# A nanobody against a RusA family endonuclease

The starting nanobody covered a helical surface and an adjoining loop on a RusA family crossover junction endodeoxyribonuclease from Sphingomonadales. That surface mixed charged side chains, small nonpolar patches and exposed backbone. Every statement about binding here came from a prediction, and structures and outcomes alike were computed, not measured.

Target sequence: MRVTLDADPKPTPRPRARVIAVKGRRPLASFYSPKEYKTWQTHVGKLLAGCEAPPAPLEGPLRVELVFTAERPKTTKLPHPRPDLDNLVKAVLDVVTSDGRFWIDDAQVSELCARKQWGEAGKIELLIGEA

Starting nanobody: QVQLQESGGGLEQAGDSLRLSCAASGLTFRLANMGWFRQAPGKEREFVAYINGFDGYTYYTNSVKGRFTISRDNAKNTVYLQMNSLKPEDTAVYYCARLIGPPEYPSESRVAYWGQGTQVTVSS

The predicted pose of the binder on its target:
Amino acid sequence: MRVTLDADPKPTPRPRARVIAVKGRRPLASFYSPKEYKTWQTHVGKLLAGCEAPPAPLEGPLRVELVFTAERPKTTKLPHPRPDLDNLVKAVLDVVTSDGRFWIDDAQVSELCARKQWGEAGKIELLIGEA
Amino acid sequence: QVQLQESGGGLEQAGDSLRLSCAASGLTFRLANMGWFRQAPGKEREFVAYINGFDGYTYYTNSVKGRFTISRDNAKNTVYLQMNSLKPEDTAVYYCARLIGPPEYPSESRVAYWGQGTQVTVSS
């Protein structure tokens, strides 16, 4: 089955160490996800909810193919979008897994093919089939 | 296979507190949108509380807002419902649920998997 999401690809953020100094105590470290990523997750989750899904979550081993298209900045000389491809993949698979209409457990994804490319507008394309 | 097992139900006095637990297996729990529903005698099952898998956003039906708190422990694959200031109207069988699709539609039609239920009885 094919799913198209008209959204900018975004990578999962790395956990950040944050040192919090408290008077008279050792510094505390904390980790958090950026607010921008959570906004993106909500946006993409709403787009996915509007897509046709199978009548029940798919069972067994799955093959997933992903194409990430990012809008080319005017001034870039990069031949490819900057975000690491593996982080782009994780972000989208997490949104699909949370939705739960396509598969229940992302451990079912047994075959994965992904690419990233420049284009005119942000887009995320998924092909989901039997592995 | 997805399994949801509730525990912690019982008999309580009005004004008391009770915590329900739901142990989940067979799913990617940390990403799962989870909720609690309840069914009072002679009534249809109704939504109680919801917790999002991504950011822990919570939503409550009006009759429990401010008294009940849903939470999750991803290390234990467990969702909780803390019920404070219990009323006789809270008497019901409480069901744990895995919801699918967008969180703004917390109804039975969005439930993919149900637990077996745990009885909560609140006397005057």
């Amino acid at each position: 089955m094919r799913v198209t999401l008209d959204a900018d690809p975004k990578p999962t953020p790395r956990p950040r160490a944050r040192v919090i100094a408290v008077k008279g105590r050792r510094p505390l470290a904390s980790f958090y996800s950026p607010k921008e990523y959570k906004t993106w997750q909500t946006h993409v989750g709403k787009l996915l909810a509007g897509c046709e899904a199978p009548p029940a979550p798919l069972e067994g081993p799955l093959r997933v193919e992903l194409v990430f298209t990012a809008e080319r900045p005017k001034t870039t000389k990069l031949p490819h979008p900057r975000p690491d491809l593996d982080n782009l993949v994780k972000a989208v698979l997490d949104v699909v897994t949370s939705d739960g209409r396509f598969w229940i457990d992302d451990a079912q994804v047994s075959e994965l093919c992904a690419r990233k490319q420049w284009g005119e507008a942000g887009k995320i394309e998924l092909l989901i089939g039997e592995a | 296979q997805v399994q949801l097992q509730e525990s912690g139900g019982g008999l309580e006095q009005a004004g008391d507190s009770l915590r329900l637990s739901c142990a989940a297996s067979g799913l990617t729990f940390r990403l799962a949108n989870m909720g609690w529903f309840r069914q009072a005698p002679g009534k249809e099952r109704e939504f109680v509380a919801y917790i999002n898998g991504f950011d822990g956003y919570t939503y409550y039906t009006n009759s429990v807002k401010g008294r009940f708190t849903i939470s999750r422990d991803n290390a234990k694959n467990t969702v909780y419902l803390q019920m404070n200031s219990l009323k006789p109207e809270d008497t019901a069988v409480y069901y744990c649920a895995r919801l699918i699709g967008p969180p703004e539609y917390p109804s039975e039609s969005r439930v993919a998997y149900w637990g077996q239920g745990t009885q909560v009885t609140v006397s005057s």

Numbering ran sequentially along each chain, without an antibody scheme. Each design was made from and compared with the best so far, called the reference. Swapped residues always belonged to the binder.

## Design 1: arginine in place of Leu27, tyrosine in place of Phe54, leucine in place of Arg98

Leu27 had grazed target Ile104 and Asp105, Phe54 had rested on target Gln41, Asp94, Val95 and Ser98, and Arg98 had hydrogen-bonded to the target backbone at Thr97 and Ser98. The calculation strongly disfavored this design and found no reliable pose. Leucine could not replace arginine's hydrogen bonds, one possible cause among the three swaps.

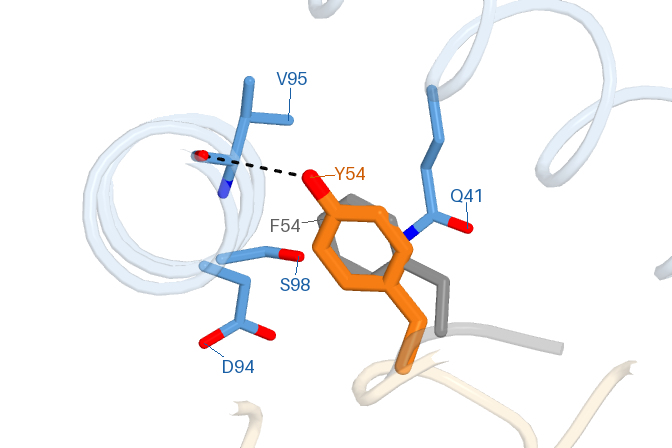
Tyrosine in place of Phe54 near target Gln41, Asp94, Val95 and Ser98, with the old side chain gray, the new one orange and target residues blue. Throughout, dashed lines are the polar contacts of just the one model drawn; the discussion ignores those that don't recur across predictions.

## Design 2: alanine in place of Leu27, serine in place of Arg30

Leu27 had made only glancing contact, while Arg30 had formed a salt bridge with target Asp94, close to the target's positive Lys90. Predicted binding weakened sharply, and the binder's placement became uncertain. Losing the bridge, or leucine's support of CDR1, may have been responsible.

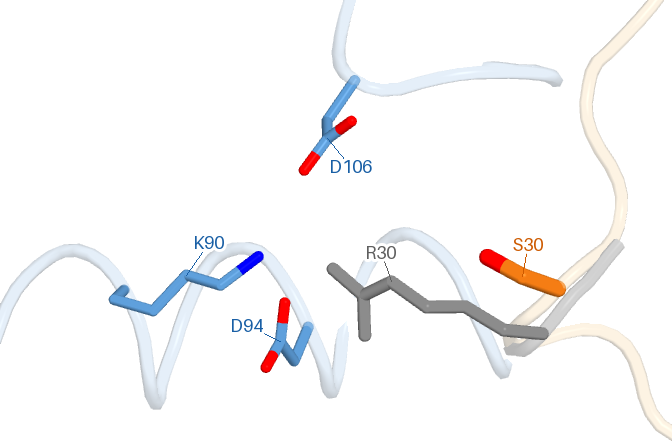
Serine in place of Arg30, with target Lys90, Asp94 and Asp106.

## Design 3: arginine in place of Leu27, tyrosine in place of Leu31, tryptophan in place of Glu104

Leu31 had packed against target Asp94, Thr97 and Ser98, its backbone hydrogen-bonding to Ser98. Leu27 lay at the rim, and binder Glu104 had brushed target Lys46. The modelled interaction got much weaker, with no dependable pose. Tyrosine may have been too bulky at 31, though it was not tested alone.

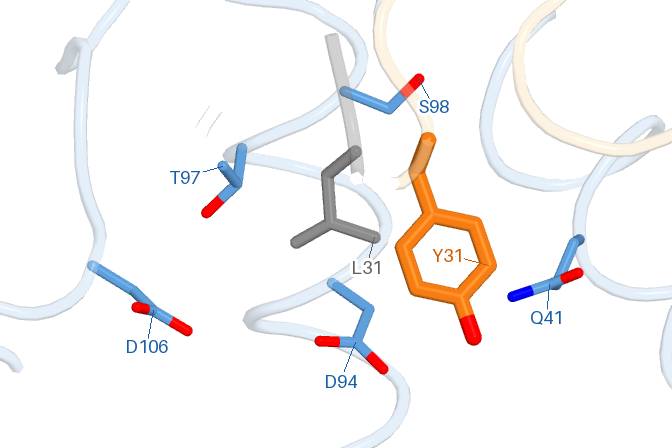
Tyrosine in place of Leu31, with target Asp94, Thr97 and Ser98.

## Design 4: aspartate in place of Tyr57, leucine in place of Ile100

Tyr57 had lacked steady contact, and Ile100 had lain against target Gly100 and Arg101. The pair was predicted to strengthen binding and became the reference. Asp57 formed a salt bridge with target Lys38, a plausible source of the gain, while Leu100 kept the same partners. Binder Pro102 gained target Gly45, and binder Tyr113 lost its packing on target Ile104.

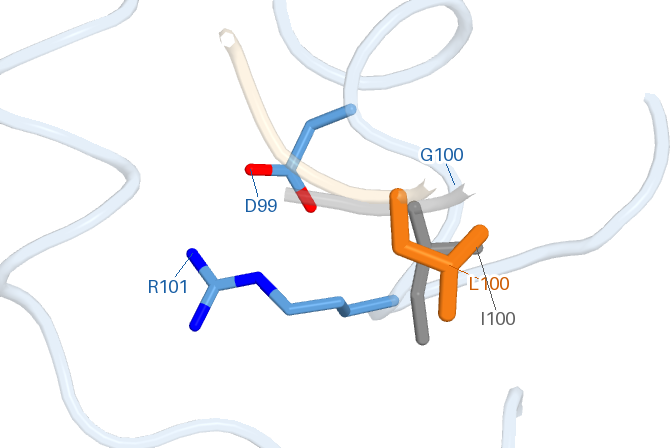
Leucine in place of Ile100, with target Gly100 and Arg101.

## Design 5: arginine in place of Thr28, leucine in place of Pro102

Thr28 had touched target Thr97 and hydrogen-bonded to target Asp105 and Asp106; Pro102 had covered target Gly45 and Ala49. The swaps were predicted to be very harmful. Arg28 formed a salt bridge with target Asp106 and Leu102 met target Gly45 and Lys46, but binder Glu104 lost a salt bridge to Lys46. These changes did not clearly explain so large a drop.

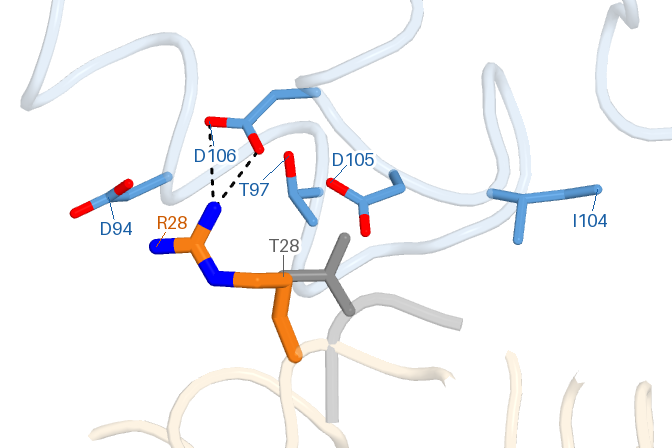
Arginine in place of Thr28, with target Thr97, Asp105 and Asp106.

## Design 6: alanine in place of Gly53, leucine in place of Pro102, threonine in place of Ser107

Of these, only Pro102 had made steady contact, with target Gly45 and Ala49. The modelled interaction got stronger, and all three swaps were kept. Leu102 lay against target Gly45 and Lys46, Ala53 grazed target Ser98, and Thr107 stayed clear. Binder Asp55 gained a hydrogen bond to target Thr42, although binder Thr28 lost packing and hydrogen bonds and binder Arg110 approached the like-charged target Arg101. Since Leu102 had also appeared in design 5, its effect seemed to depend on context.

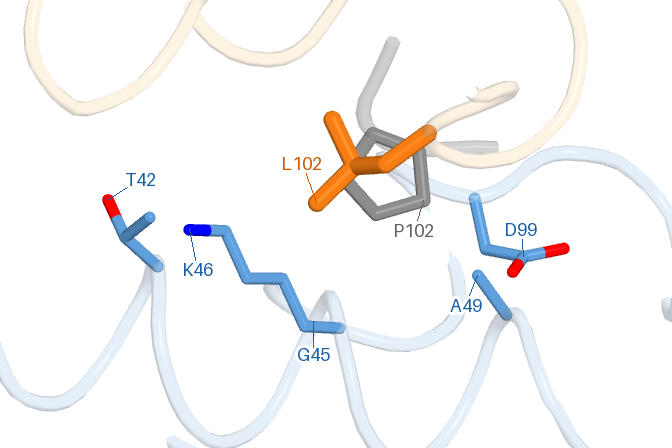
Leucine in place of Pro102, with target Gly45, Lys46 and Ala49.

## Design 7: valine in place of Leu99

Binder Leu99 had only skimmed target Asp99. The calculation favored this swap, which entered the reference. Valine made no steady contact, so any benefit was probably indirect, perhaps through the shape of CDR3.

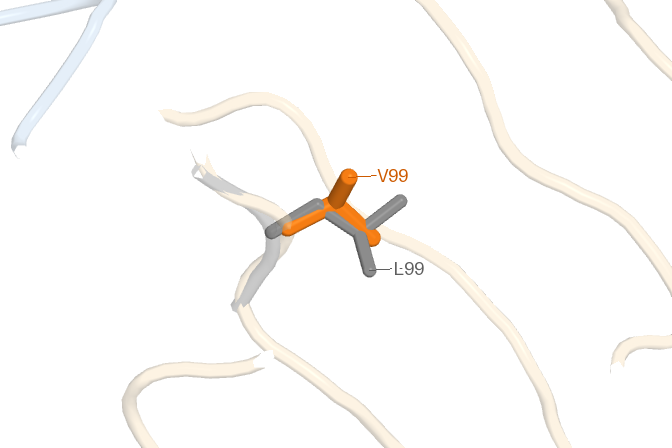
Valine in place of Leu99, with no target residue near enough to draw.

## Design 8: arginine in place of Thr28, asparagine in place of Pro103, valine in place of Glu108

Thr28 by now only brushed target Asp105, and the other two had no steady partners. Predicted binding weakened. Arg28 formed salt bridges with target Asp105 and Asp106 but sat near target Lys90. Asn103 and Val108 stayed off the target, so any cost from them probably arose within CDR3.

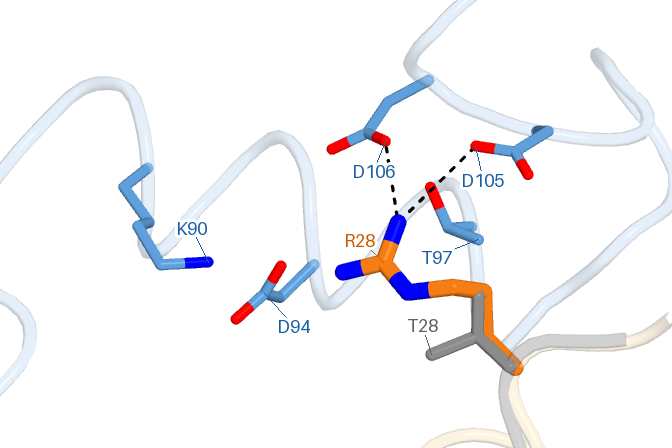
Arginine in place of Thr28, with target Lys90, Asp105 and Asp106.

## Design 9: arginine in place of Thr28

Thr28 had the same light contact with target Asp105. Alone, the swap was predicted to be harmless but no real help, and the reference stood. Arg28 again bridged to target Asp105 and Asp106; shedding water from these charges may have offset the gain. This pointed to the CDR3 swaps as the liability in design 8.

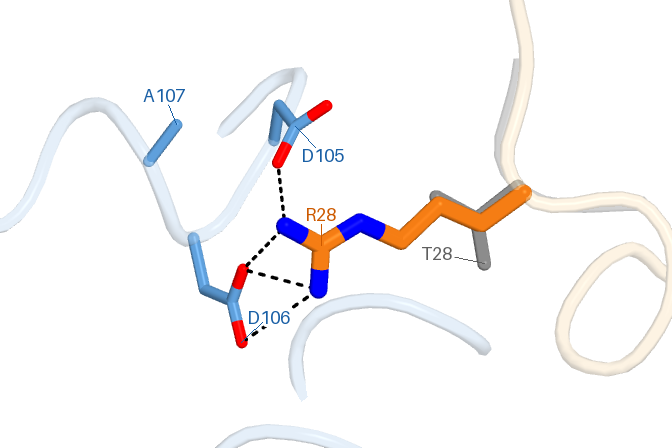
Arginine in place of Thr28, with target Asp105 and Asp106.

## Design 10: arginine in place of Thr28, asparagine in place of Tyr105 and of Arg110

Thr28 had grazed target Asp105, Tyr105 had no steady partner, and Arg110 had sat near target Arg101. The combination was predicted to be helpful and became the reference. Arg28 now reached target Asp94 as well as Asp105 and Asp106, while neither asparagine made steady contact. Given design 9, the gain needed one or both asparagines, plausibly through relief of the repulsion at 110.

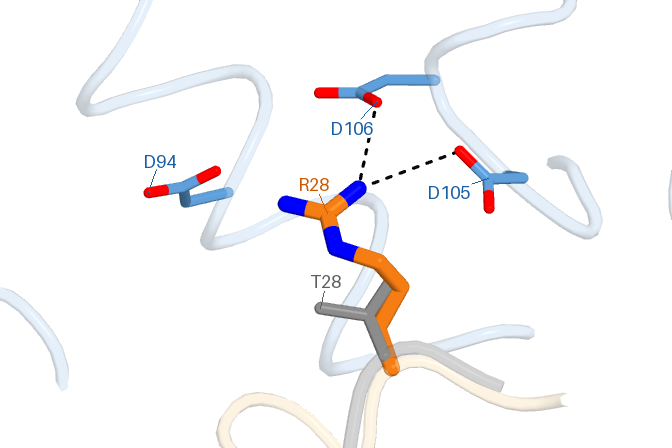
Arginine in place of Thr28, with target Asp94, Asp105 and Asp106.

## Design 11: histidine in place of Arg30, leucine in place of Gly101, lysine in place of Tyr113

Arg30 had paired with target Asp94, Gly101 had shared a backbone hydrogen bond with target Asp99, and Tyr113 had brushed target Ile104. The design was heavily disfavored by the calculation and yielded no trustworthy pose. Histidine, shorter and mostly neutral, may have lost the salt bridge, or leucine may have crowded the backbone contact.

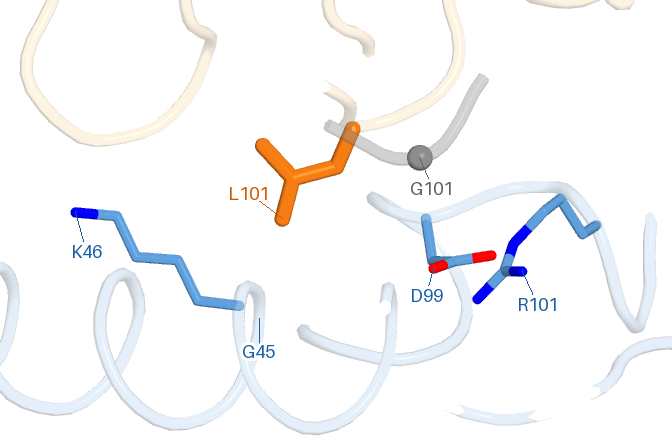
Leucine in place of Gly101, with target Lys46, Asp99 and Arg101.

## Design 12: phenylalanine in place of Leu31, glutamine in place of Arg98, isoleucine in place of Leu100

Leu31 and Arg98 had both engaged target Thr97 and Ser98, and Leu100 had rested on target Gly100 and Arg101. Predicted binding fell steeply, leaving the pose unresolved. Isoleucine had been accommodated at the start, so the ring at 31 and the shorter, neutral residue at 98 were likelier causes.

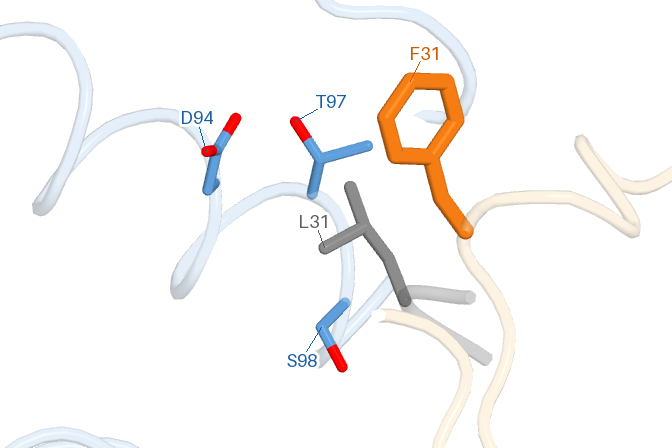
Phenylalanine in place of Leu31, with target Asp94, Thr97 and Ser98.

## Design 13: isoleucine in place of Leu31, aspartate in place of Asn52, leucine in place of Phe54

Leu31 had covered target Asp94, Thr97 and Ser98, Asn52 had grazed target Thr42, and Phe54 had covered target Gln41, Val95 and Ser98. The modelled interaction got far weaker. Ile31 lost Asp94, Leu54 lost Val95 and Asp52 made no steady contact, suggesting that shape mattered beyond hydrophobicity.

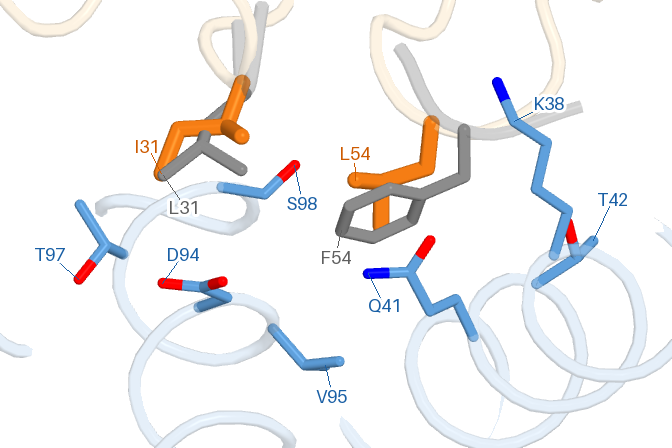
Leucine in place of Phe54 and isoleucine in place of Leu31, with target Gln41, Asp94, Val95 and Ser98.

## Design 14: glutamine in place of Arg30, glycine in place of Leu31, asparagine in place of Leu100

Arg30 and Leu31 had both met target Asp94, and Leu100 had lain on target Gly100 and Arg101. The swaps were predicted to weaken binding greatly. Gln30 lost the salt bridge, Gly31 kept only the backbone hydrogen bond to target Ser98, and Asn100 traded Arg101 for a hydrogen bond to the target's Gly100 backbone. That bond apparently could not repay the losses.

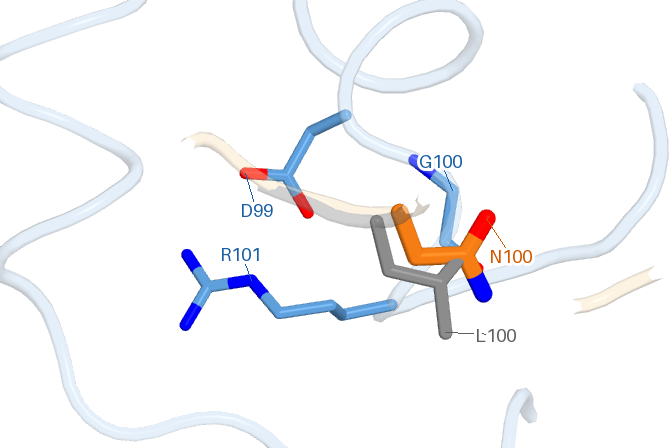
Asparagine in place of Leu100, with target Gly100 and Arg101.

## Design 15: asparagine in place of Asp55, phenylalanine in place of Leu100, threonine in place of Leu102

Asp55 had packed against and hydrogen-bonded to target Thr42. Leu100 had covered target Gly100 and Arg101, and Leu102 target Lys46 and Ala49. The calculation strongly disfavored the set. Asn55 kept only the hydrogen bond and Thr102 made just glancing contacts. Those losses may have outweighed new packing by Phe100 on target Pro57 and by binder Arg28 on target Thr97 and Asp105.

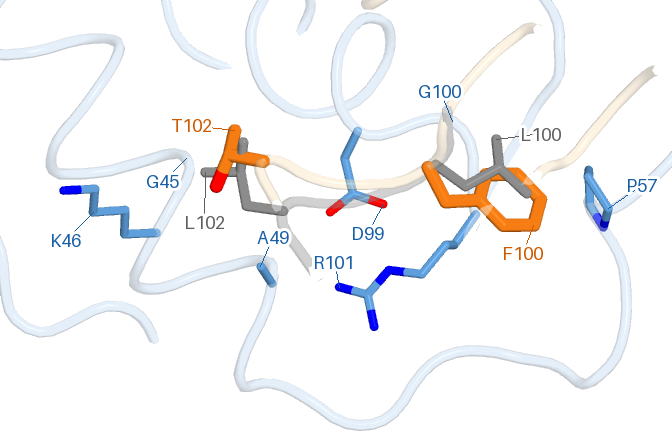
Phenylalanine in place of Leu100 and threonine in place of Leu102, with target Lys46, Ala49, Pro57, Gly100 and Arg101.

## Design 16: glycine in place of Leu102

Leu102 had rested on target Lys46 and Ala49. Removing its side chain was predicted to be harmful. Glycine made no steady contact and may also have loosened the loop.

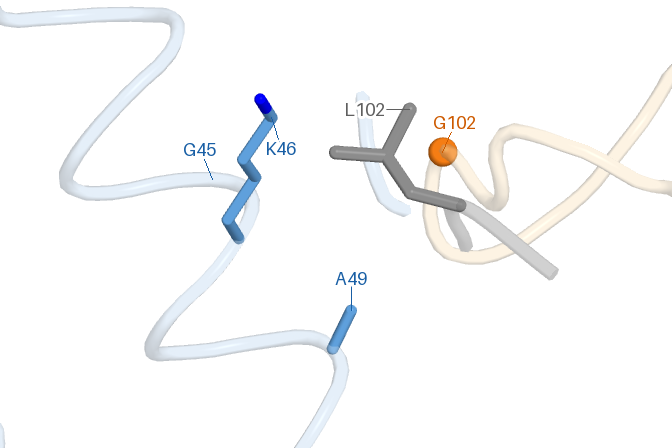
Glycine in place of Leu102, with target Gly45, Lys46 and Ala49.

## The final design and what the predictions favored

Design 10 was the best overall, with a confidently modelled interface and much stronger predicted binding than the start. It carried Arg28, Ala53, Asp57, Val99, Leu100, Leu102, Asn105, Thr107 and Asn110.

Final nanobody: QVQLQESGGGLEQAGDSLRLSCAASGLRFRLANMGWFRQAPGKEREFVAYINAFDGDTYYTNSVKGRFTISRDNAKNTVYLQMNSLKPEDTAVYYCARVLGLPENPTESNVAYWGQGTQVTVSS

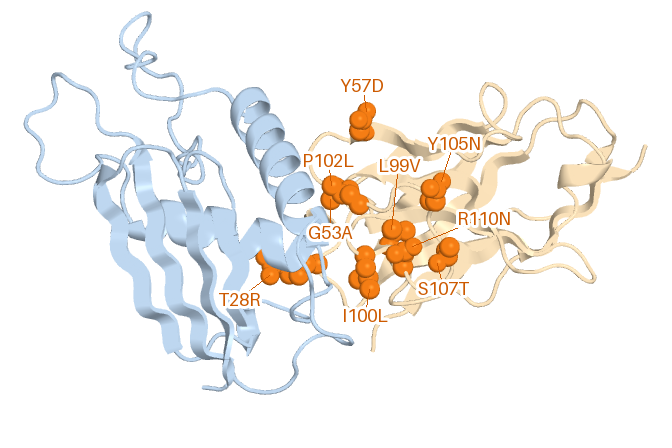
The final complex, with the target pale blue, the binder pale orange and side chains differing from the start as orange spheres.

The predictions favored a binder that kept Arg30 against target Asp94, Leu31 and Phe54 over the stretch from target Asp94 to Ser98, and Arg98 and Gly101 bonded to the target backbone. Asp55 suited target Thr42, and leucines at 100 and 102 suited the target's Gly100–Arg101 and Lys46–Ala49 patches. Arg28 complemented the target's aspartates, but appeared in an improved design only with the asparagines at 105 and 110.

The calculations argued against trimming 102 to glycine and, less directly, against positive charge near target Arg101. Every design that altered binder position 27, 30, 31, 54 or 98 was predicted to bind far more weakly. Those swaps always came in groups, so the positions were best left alone or tested singly.